# Nanobody mutations at the surface of a PepSY-like protein

The target is a beta-lactamase-inhibitor-like PepSY-like domain-containing protein from unclassified Bacteroidota, possibly a single domain of it. The site consists mostly of strands, with hydrophobic side chains among charged ones.

Target sequence: MSFSFLKKDHKSIPEFINLKLFTFFPRAINIEWNKNQNTFEALFYMDEVELIAKLNDKGELIEYKKNIRKNEIPETVRLKTCEHGEIMSAIAIYFGEKEHYEIIIRQKDLVRYLLILDSQGTLLEKRMV

Starting nanobody (VHH): QVQLQESGGGLVQAGGSLRLSCAASGSTRGIREMGWYRQAPGKQRELVAVIERLGTNYADSVKGRFTISRDNAKNTVYLQMDSLRPEDTAVYYCNAFSGFFTIKDYWGQGTQVTVSS

This is the structural model for those sequences.
Amino acid sequence: MSFSFLKKDHKSIPEFINLKLFTFFPRAINIEWNKNQNTFEALFYMDEVELIAKLNDKGELIEYKKNIRKNEIPETVRLKTCEHGEIMSAIAIYFGEKEHYEIIIRQKDLVRYLLILDSQGTLLEKRMV
Amino acid sequence: QVQLQESGGGLVQAGGSLRLSCAASGSTRGIREMGWYRQAPGKQRELVAVIERLGTNYADSVKGRFTISRDNAKNTVYLQMDSLRPEDTAVYYCNAFSGFFTIKDYWGQGTQVTVSS
């Protein structure tokens, strides 16, 4: 039994899509669904970690993101990121066979930057946020 | 949308203490950072303290006197302000930074802190 009566959620997703989420994330809780054209996004928690998963209309997992701890950042990514500033938050992004990291850093002047790196530590994007 | 509600401001004598609270509600999933900023009359808003999963950061002017903390279950951050000085007088604003879904800052309405000499 959910507390959905307290929020006006549009739960217009097919039940098989909801069931498919659990095949990928068996312990997902507090799931909120959004539908965009032919894709479905789930916002949820699993093992106290906040995640977003995107499934297509066949229930295949296209992409997911999770908030990660500093010790879960690969060393090459962490070292490269630390050259730019103090790490304030990190998100792992998984799509296809690729793994990217979206990291917010803060420099000594307290300005925030968003860095996107691949799994090898290559800086793909840096921008002020 | 994220709504931020500050509380705990007021009038205090120099050397005293206050504890500010900021509760986040609404679509709070995806908040990556929360913090406190302040703005004195005629001055620009300045960062005081920030907290996220991996660490904290403080403005040099408040290091050792202010402590930011978070209750993740309540989506609430606290600013413990000790050894207050008249120059700490300002409106204190809570900030939440969303960077999981979209890059966006959310602001509270502010709470006045007045430190008398």
């Amino acid at each position: 039994m959910s507390f959905s009566f307290l929020k006006k959620d549009h739960k217009s997703i097919p039940e098989f899509i909801n069931l498919k989420l659990f095949t990928f994330f068996p312990r997902a809780i507090n799931i909120e669904w959004n539908k965009n054209q032919n894709t479905f996004e789930a916002l949820f928690y699993m093992d106290e970690v906040e995640l977003i998963a995107k499934l297509n209309d066949k229930g295949e997992l296209i992409e997911y993101k999770k908030n990660i701890r500093k010790n879960e950042i690969p060393e090459t990514v962490r070292l490269k990121t630390c050259e730019h500033g103090e790490i304030m938050s990190a998100i792992a992004i998984y799509f296809g066979e690729k793994e990217h990291y979206e990291i917010i850093i803060r420099q000594k002047d307290l300005v925030r930057y968003l860095l996107i790196l691949d799994s090898q530590g290559t800086l793909l994007e840096k921008r002020m946020v | 949308q994220v709504q931020l509600q500050e509380s705990g401001g007021g009038l205090v004598q120099a050397g005293g203490s206050l504890r500010l609270s900021c509760a986040a509600s609404g679509s709070t999933r995806g908040i990556r950072e929360m913090g406190w900023y302040r703005q004195a009359p005629g001055k620009q808003r300045e960062l005081v303290a920030v907290i996220e999963r991996l660490g904290t950061n403080y403005a040099d002017s408040v290091k050792g006197r202010f402590t930011i903390s978070r209750d993740n279950a309540k989506n609430t951050v606290y600013l413990q302000m000790d050894s207050l000085r008249p120059e700490d007088t300002a409106v204190y604003y809570c900030n939440a930074f969303s960077g999981f879904f979209t890059i966006k800052d959310y602001w509270g309405q502010g709470t006045q802190v007045t430190v008398s000499s």

Numbering is sequential along each chain, not by an antibody scheme. All structures and binding effects are computed, not measured. Each design is compared with the working design, the best so far.

## 1. T56N+F97L

This pair is predicted to impair binding severely and is discarded. Originally, binder Thr56 in CDR2 grazes target Glu86, and Phe97 in CDR3 rests against target Ile104 and Arg112. The mutant cannot be placed reliably, so its contacts offer no explanation.

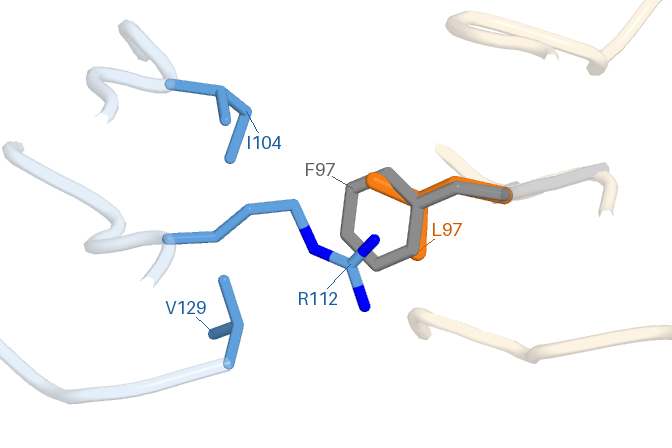
F97L, overlaid on the earlier pose, with the old side chain gray, the new one orange and target Ile104, Arg112 and Val129 blue. These views use one predicted model apiece and draw its polar contacts as dashes; the description keeps to bonds found in a majority of the models.

## 2. N57K

N57K is predicted to improve binding and enters the working design. In CDR2, Asn57 hydrogen-bonds to target Glu86. Lysine forms a salt bridge instead and reaches target Met88 and Leu110, suggesting that both its charge and its long aliphatic stem help.

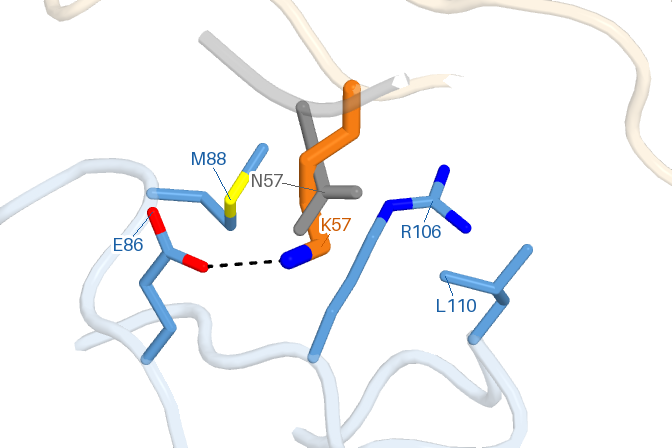
N57K with target Glu86, Met88, Arg106 and Leu110.

## 3. E52T+T102E

The double mutant is a better predicted binder and becomes the working design. Thr52 in CDR2 keeps glutamate's contact with target Met88 and adds a hydrogen bond to its backbone. Binder position 102 in CDR3 makes no persistent contact before or after. Binder Arg53 and Phe100 gain hydrogen bonds to target Asn67 and Lys65, respectively. Thr52 offers the more direct explanation, but neither mutation is isolated.

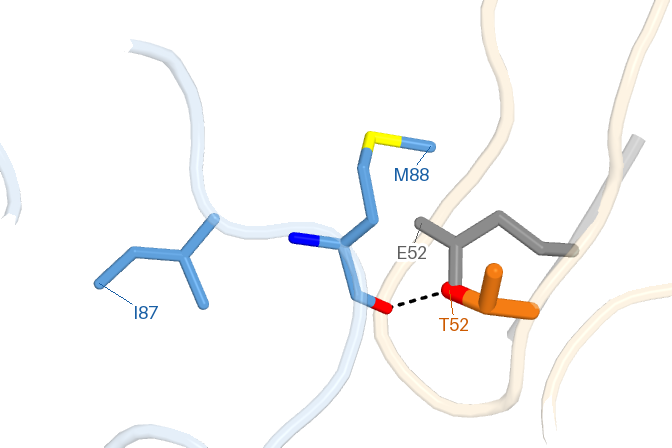
E52T with target Ile87 and Met88.

## 4. T52N+R53G

These mutations are computed to be unfavorable and are dropped. Asn52 loses threonine's hydrogen bond and scarcely meets target Met88. Gly53 removes a positive charge near target Arg69, but also the bond to the target's Asn67 backbone. The lost CDR2 bonds may outweigh any relief from repulsion.

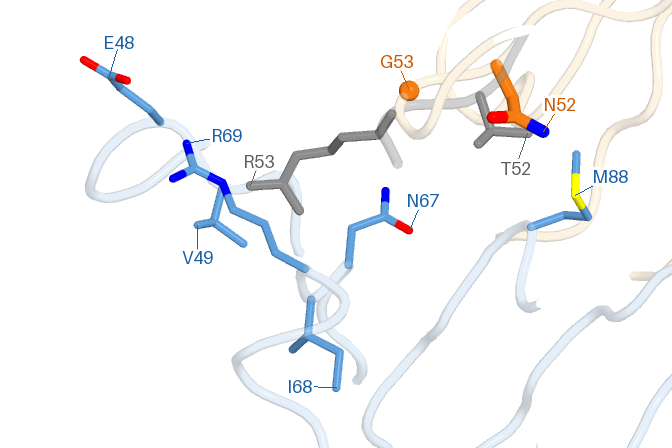
T52N+R53G with target Asn67, Arg69 and Met88.

## 5. R29K+G30T

This CDR1 variant is predicted to bind more tightly, and both mutations are retained. Lys29 keeps arginine's salt bridge to target Glu32 and bond to the Asn30 backbone, loses the Leu43 backbone bond and adds contact with Phe44. Thr30 only brushes target Leu43, as glycine does Glu50. Binder Arg53 leaves target Asn67 and Arg69 for a salt bridge with Glu50 and a bond to the Glu48 backbone. This better charge pairing suggests a partly indirect benefit.

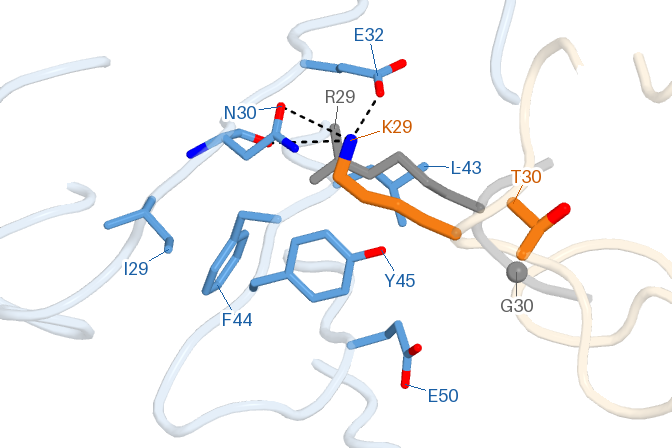
R29K+G30T with target Asn30, Glu32, Leu43 and Phe44.

## 6. K29R+D105M

The combination is predicted to destabilize the complex greatly and is rejected. Arg29 adds a salt bridge to target Glu50, but neutral Met105 in CDR3 loses aspartate's bridge to target Arg112. Binder Tyr37 and Arg53 also lose hydrogen bonds. The missing charge pair is a plausible cost, although the mutations' effects cannot be separated.

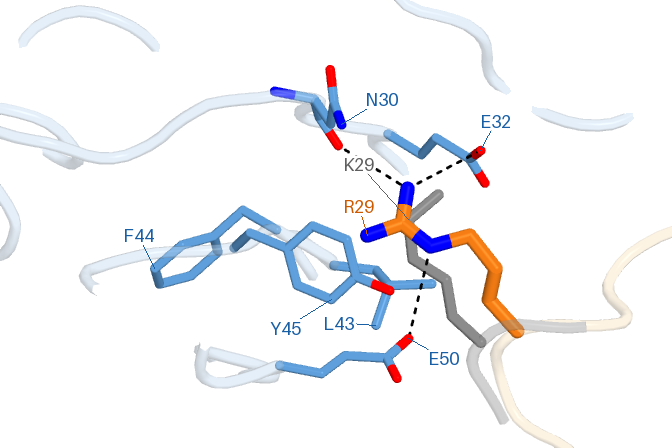
K29R with target Asn30, Glu32, Leu43 and Glu50.

## 7. F97I+I103W

This design is a much poorer predicted binder and is set aside. In CDR3, Ile97 keeps phenylalanine's contact with target Arg112 but loses Ile104 and Val129. Trp103 touches all of these while giving up isoleucine's contact with target Leu114. Added bulk there apparently cannot replace the original fit.

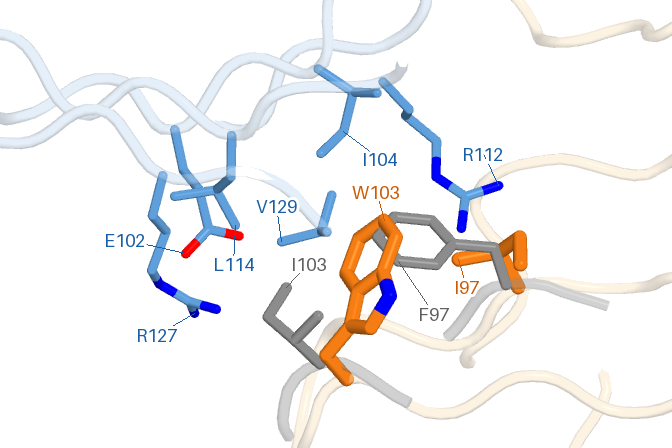
F97I+I103W with target Ile104, Arg112, Leu114 and Val129.

## 8. G99Y+I103V

Much weaker binding is predicted, so the working design stands. Gly99 in CDR3 hardly meets the target, whereas tyrosine hydrogen-bonds to target Ser89 and covers Ile91 and Ile104. Binder Arg32 loses interactions with target Ser89, Ile91 and Glu102, suggesting competition for space. The shorter Val103 also loses target Leu114.

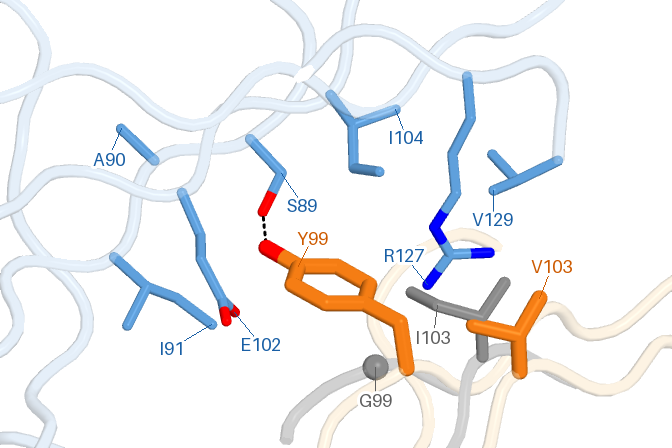
G99Y+I103V with target Ser89, Ile91, Ile104 and Val129.

## 9. G99D

G99D alone is computed to be strongly unfavorable and is not kept. Where glycine makes only glancing contact, aspartate puts a negative charge near target Glu102, and binder Arg32 loses contact with target Ile104. Repulsion probably contributes, and the tyrosine variant's disturbance of Arg32 hints that crowding matters too.

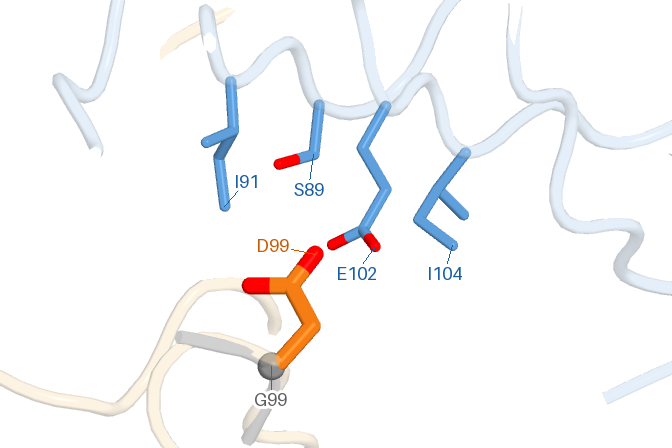
G99D with target Ser89, Ile91, Glu102 and Ile104.

## 10. S27T+R53V

The pair is predicted to impair binding and is dropped. Ser27 in CDR1 has no lasting contact, and threonine merely grazes target Glu32. Val53 forfeits arginine's salt bridge to target Glu50, backbone bond to Glu48 and contact with Val49, the likelier source of the decline.

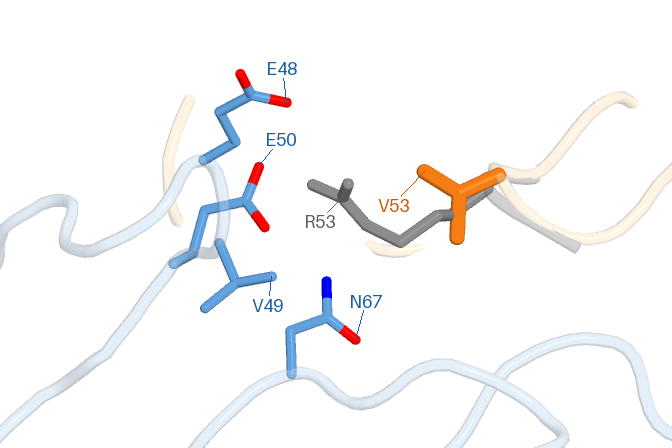
R53V with target Glu48, Val49, Glu50 and Asn67.

## 11. R32W+L54I

This variant is predicted to bind far more weakly and is rejected. Trp32 in CDR1 lies against target Ile91, Ile104 and Leu114, but lacks arginine's hydrogen bonds to Ser89 and Glu102 and its Glu102 salt bridge. Ile54 in CDR2 loses leucine's contact with target Arg69. Hydrophobic contact seems a poor substitute for the polar network, though either mutation could contribute.

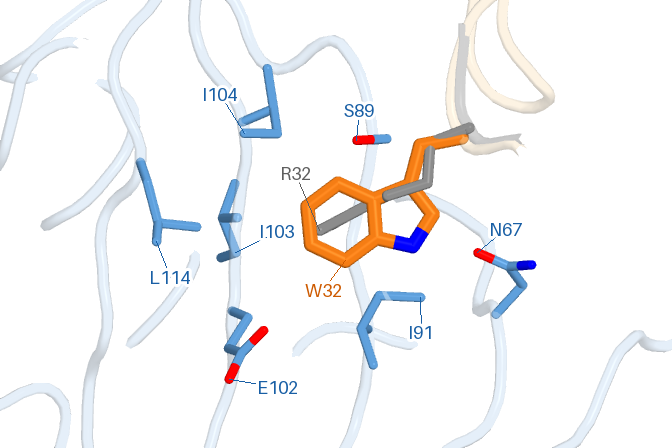
R32W with target Ser89, Ile91, Glu102, Ile104 and Leu114.

## 12. F97L

On its own, F97L is predicted to destabilize the complex and is not adopted. Like isoleucine, leucine retains target Arg112 but loses Ile104 and Val129. Binder Phe101 also shifts from target Phe3 and Phe5 toward Lys54 and Lys65. Phenylalanine's broad ring appears to span a patch that the smaller side chains cannot.

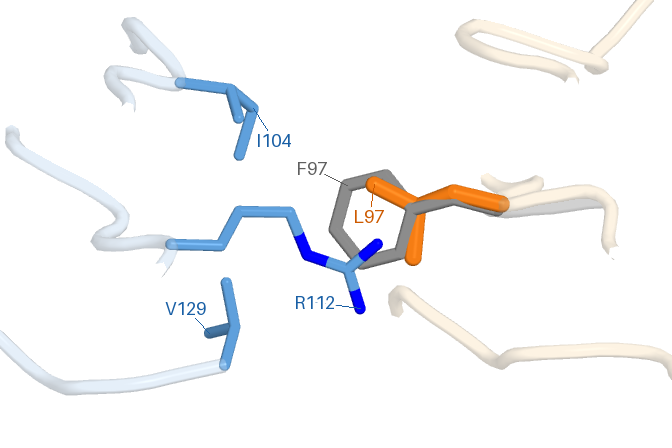
F97L with target Ile104, Arg112 and Val129.

## 13. K29E+F100Y

These mutations are computed to be highly unfavorable and are discarded. Glu29 replaces lysine's salt bridge to target Glu32 with a close approach of like charges. Tyr100 in CDR3 adds hydrogen bonds to target Glu50 and Asn67 but loses phenylalanine's contacts with Leu43 and Leu51. Repulsion and reduced packing may both matter.

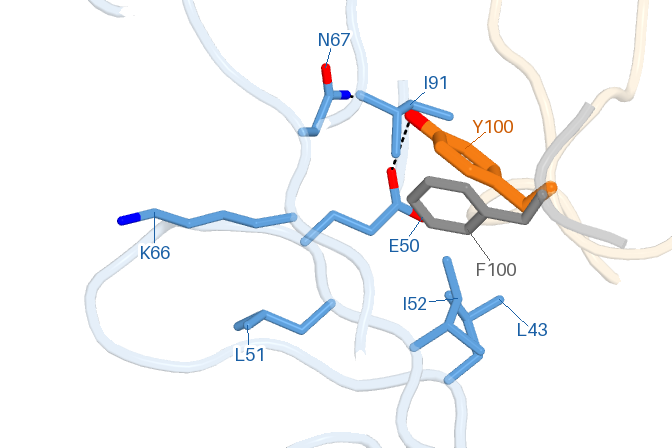
F100Y with target Leu43, Glu50, Leu51 and Asn67.

## 14. E33I+F100K

The result is a far poorer predicted binder, leaving the working design unchanged. Beforehand, Glu33 in CDR1 pairs with target Arg106 and Arg112, and binder Phe100 sits among target Leu43, Leu51, Ile52 and Ile91. The mutant has no reliable modelled placement, so lost salt bridges and a charge in a hydrophobic patch remain tentative explanations.

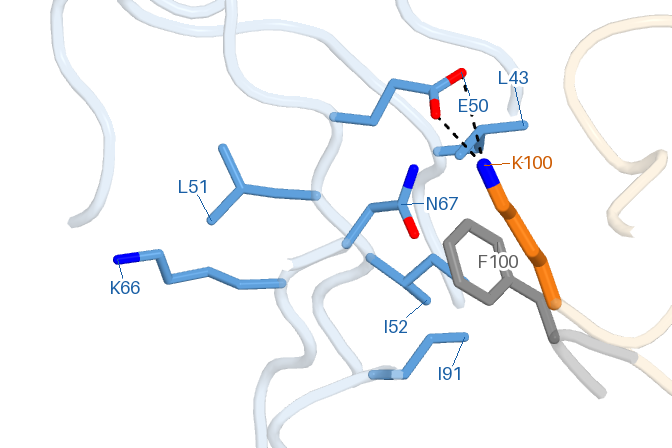
F100K with target Leu43, Leu51, Ile52 and Ile91.

## 15. K29R+K57S

This pair is predicted to impair binding substantially and is not retained. Arg29 again adds a salt bridge to target Glu50, while binder Arg53 again loses its bond to target Glu48. Ser57 keeps only target Met88, surrendering lysine's Glu86 salt bridge and contacts with Arg106 and Leu110. That loss fits the benefit of N57K, though Arg29 may share responsibility.

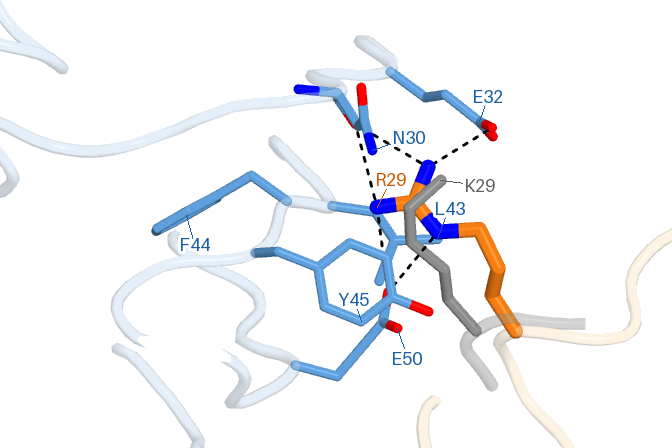
K29R with target Asn30, Glu32, Tyr45 and Glu50.

## Final design and predicted preferences

Design 5 is the best overall. It carries R29K+G30T+E52T+N57K+T102E, has a confidently modelled interface and is a far better predicted binder than the start.

Final sequence: QVQLQESGGGLVQAGGSLRLSCAASGSTKTIREMGWYRQAPGKQRELVAVITRLGTKYADSVKGRFTISRDNAKNTVYLQMDSLRPEDTAVYYCNAFSGFFEIKDYWGQGTQVTVSS

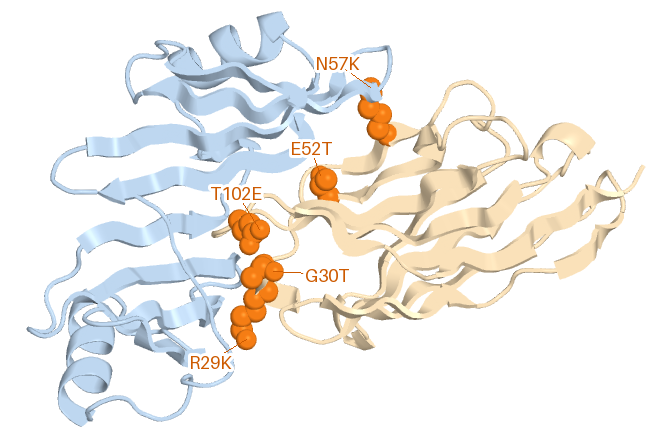
The final complex, with the target pale blue, the binder pale orange and side chains that differ from the start as orange spheres.

The predictions favor hydrophobic CDR3 side chains supported by matched charges. Single mutations give the firmest guidance: a long, positive Lys57 beside target Glu86, an aromatic Phe97 across target Ile104 and Val129, and glycine rather than aspartate at binder position 99.

Contacts and paired mutations suggest the rest. Positive binder residues Lys29, Arg32 and Arg53 complement target Glu32, Glu102 and Glu50, respectively. Acidic binder residues Glu33 and Asp105 meet the target's Arg106 and Arg112 patch, and binder Thr52 bonds to the target's Met88 backbone. Binder Leu54, Phe100, Phe101 and Ile103 supply nonpolar packing.

The predictions disfavor removing these salt bridges, placing acids beside target glutamates, shrinking binder Phe97, and adding bulk that disrupts binder Arg32, even when new contacts form.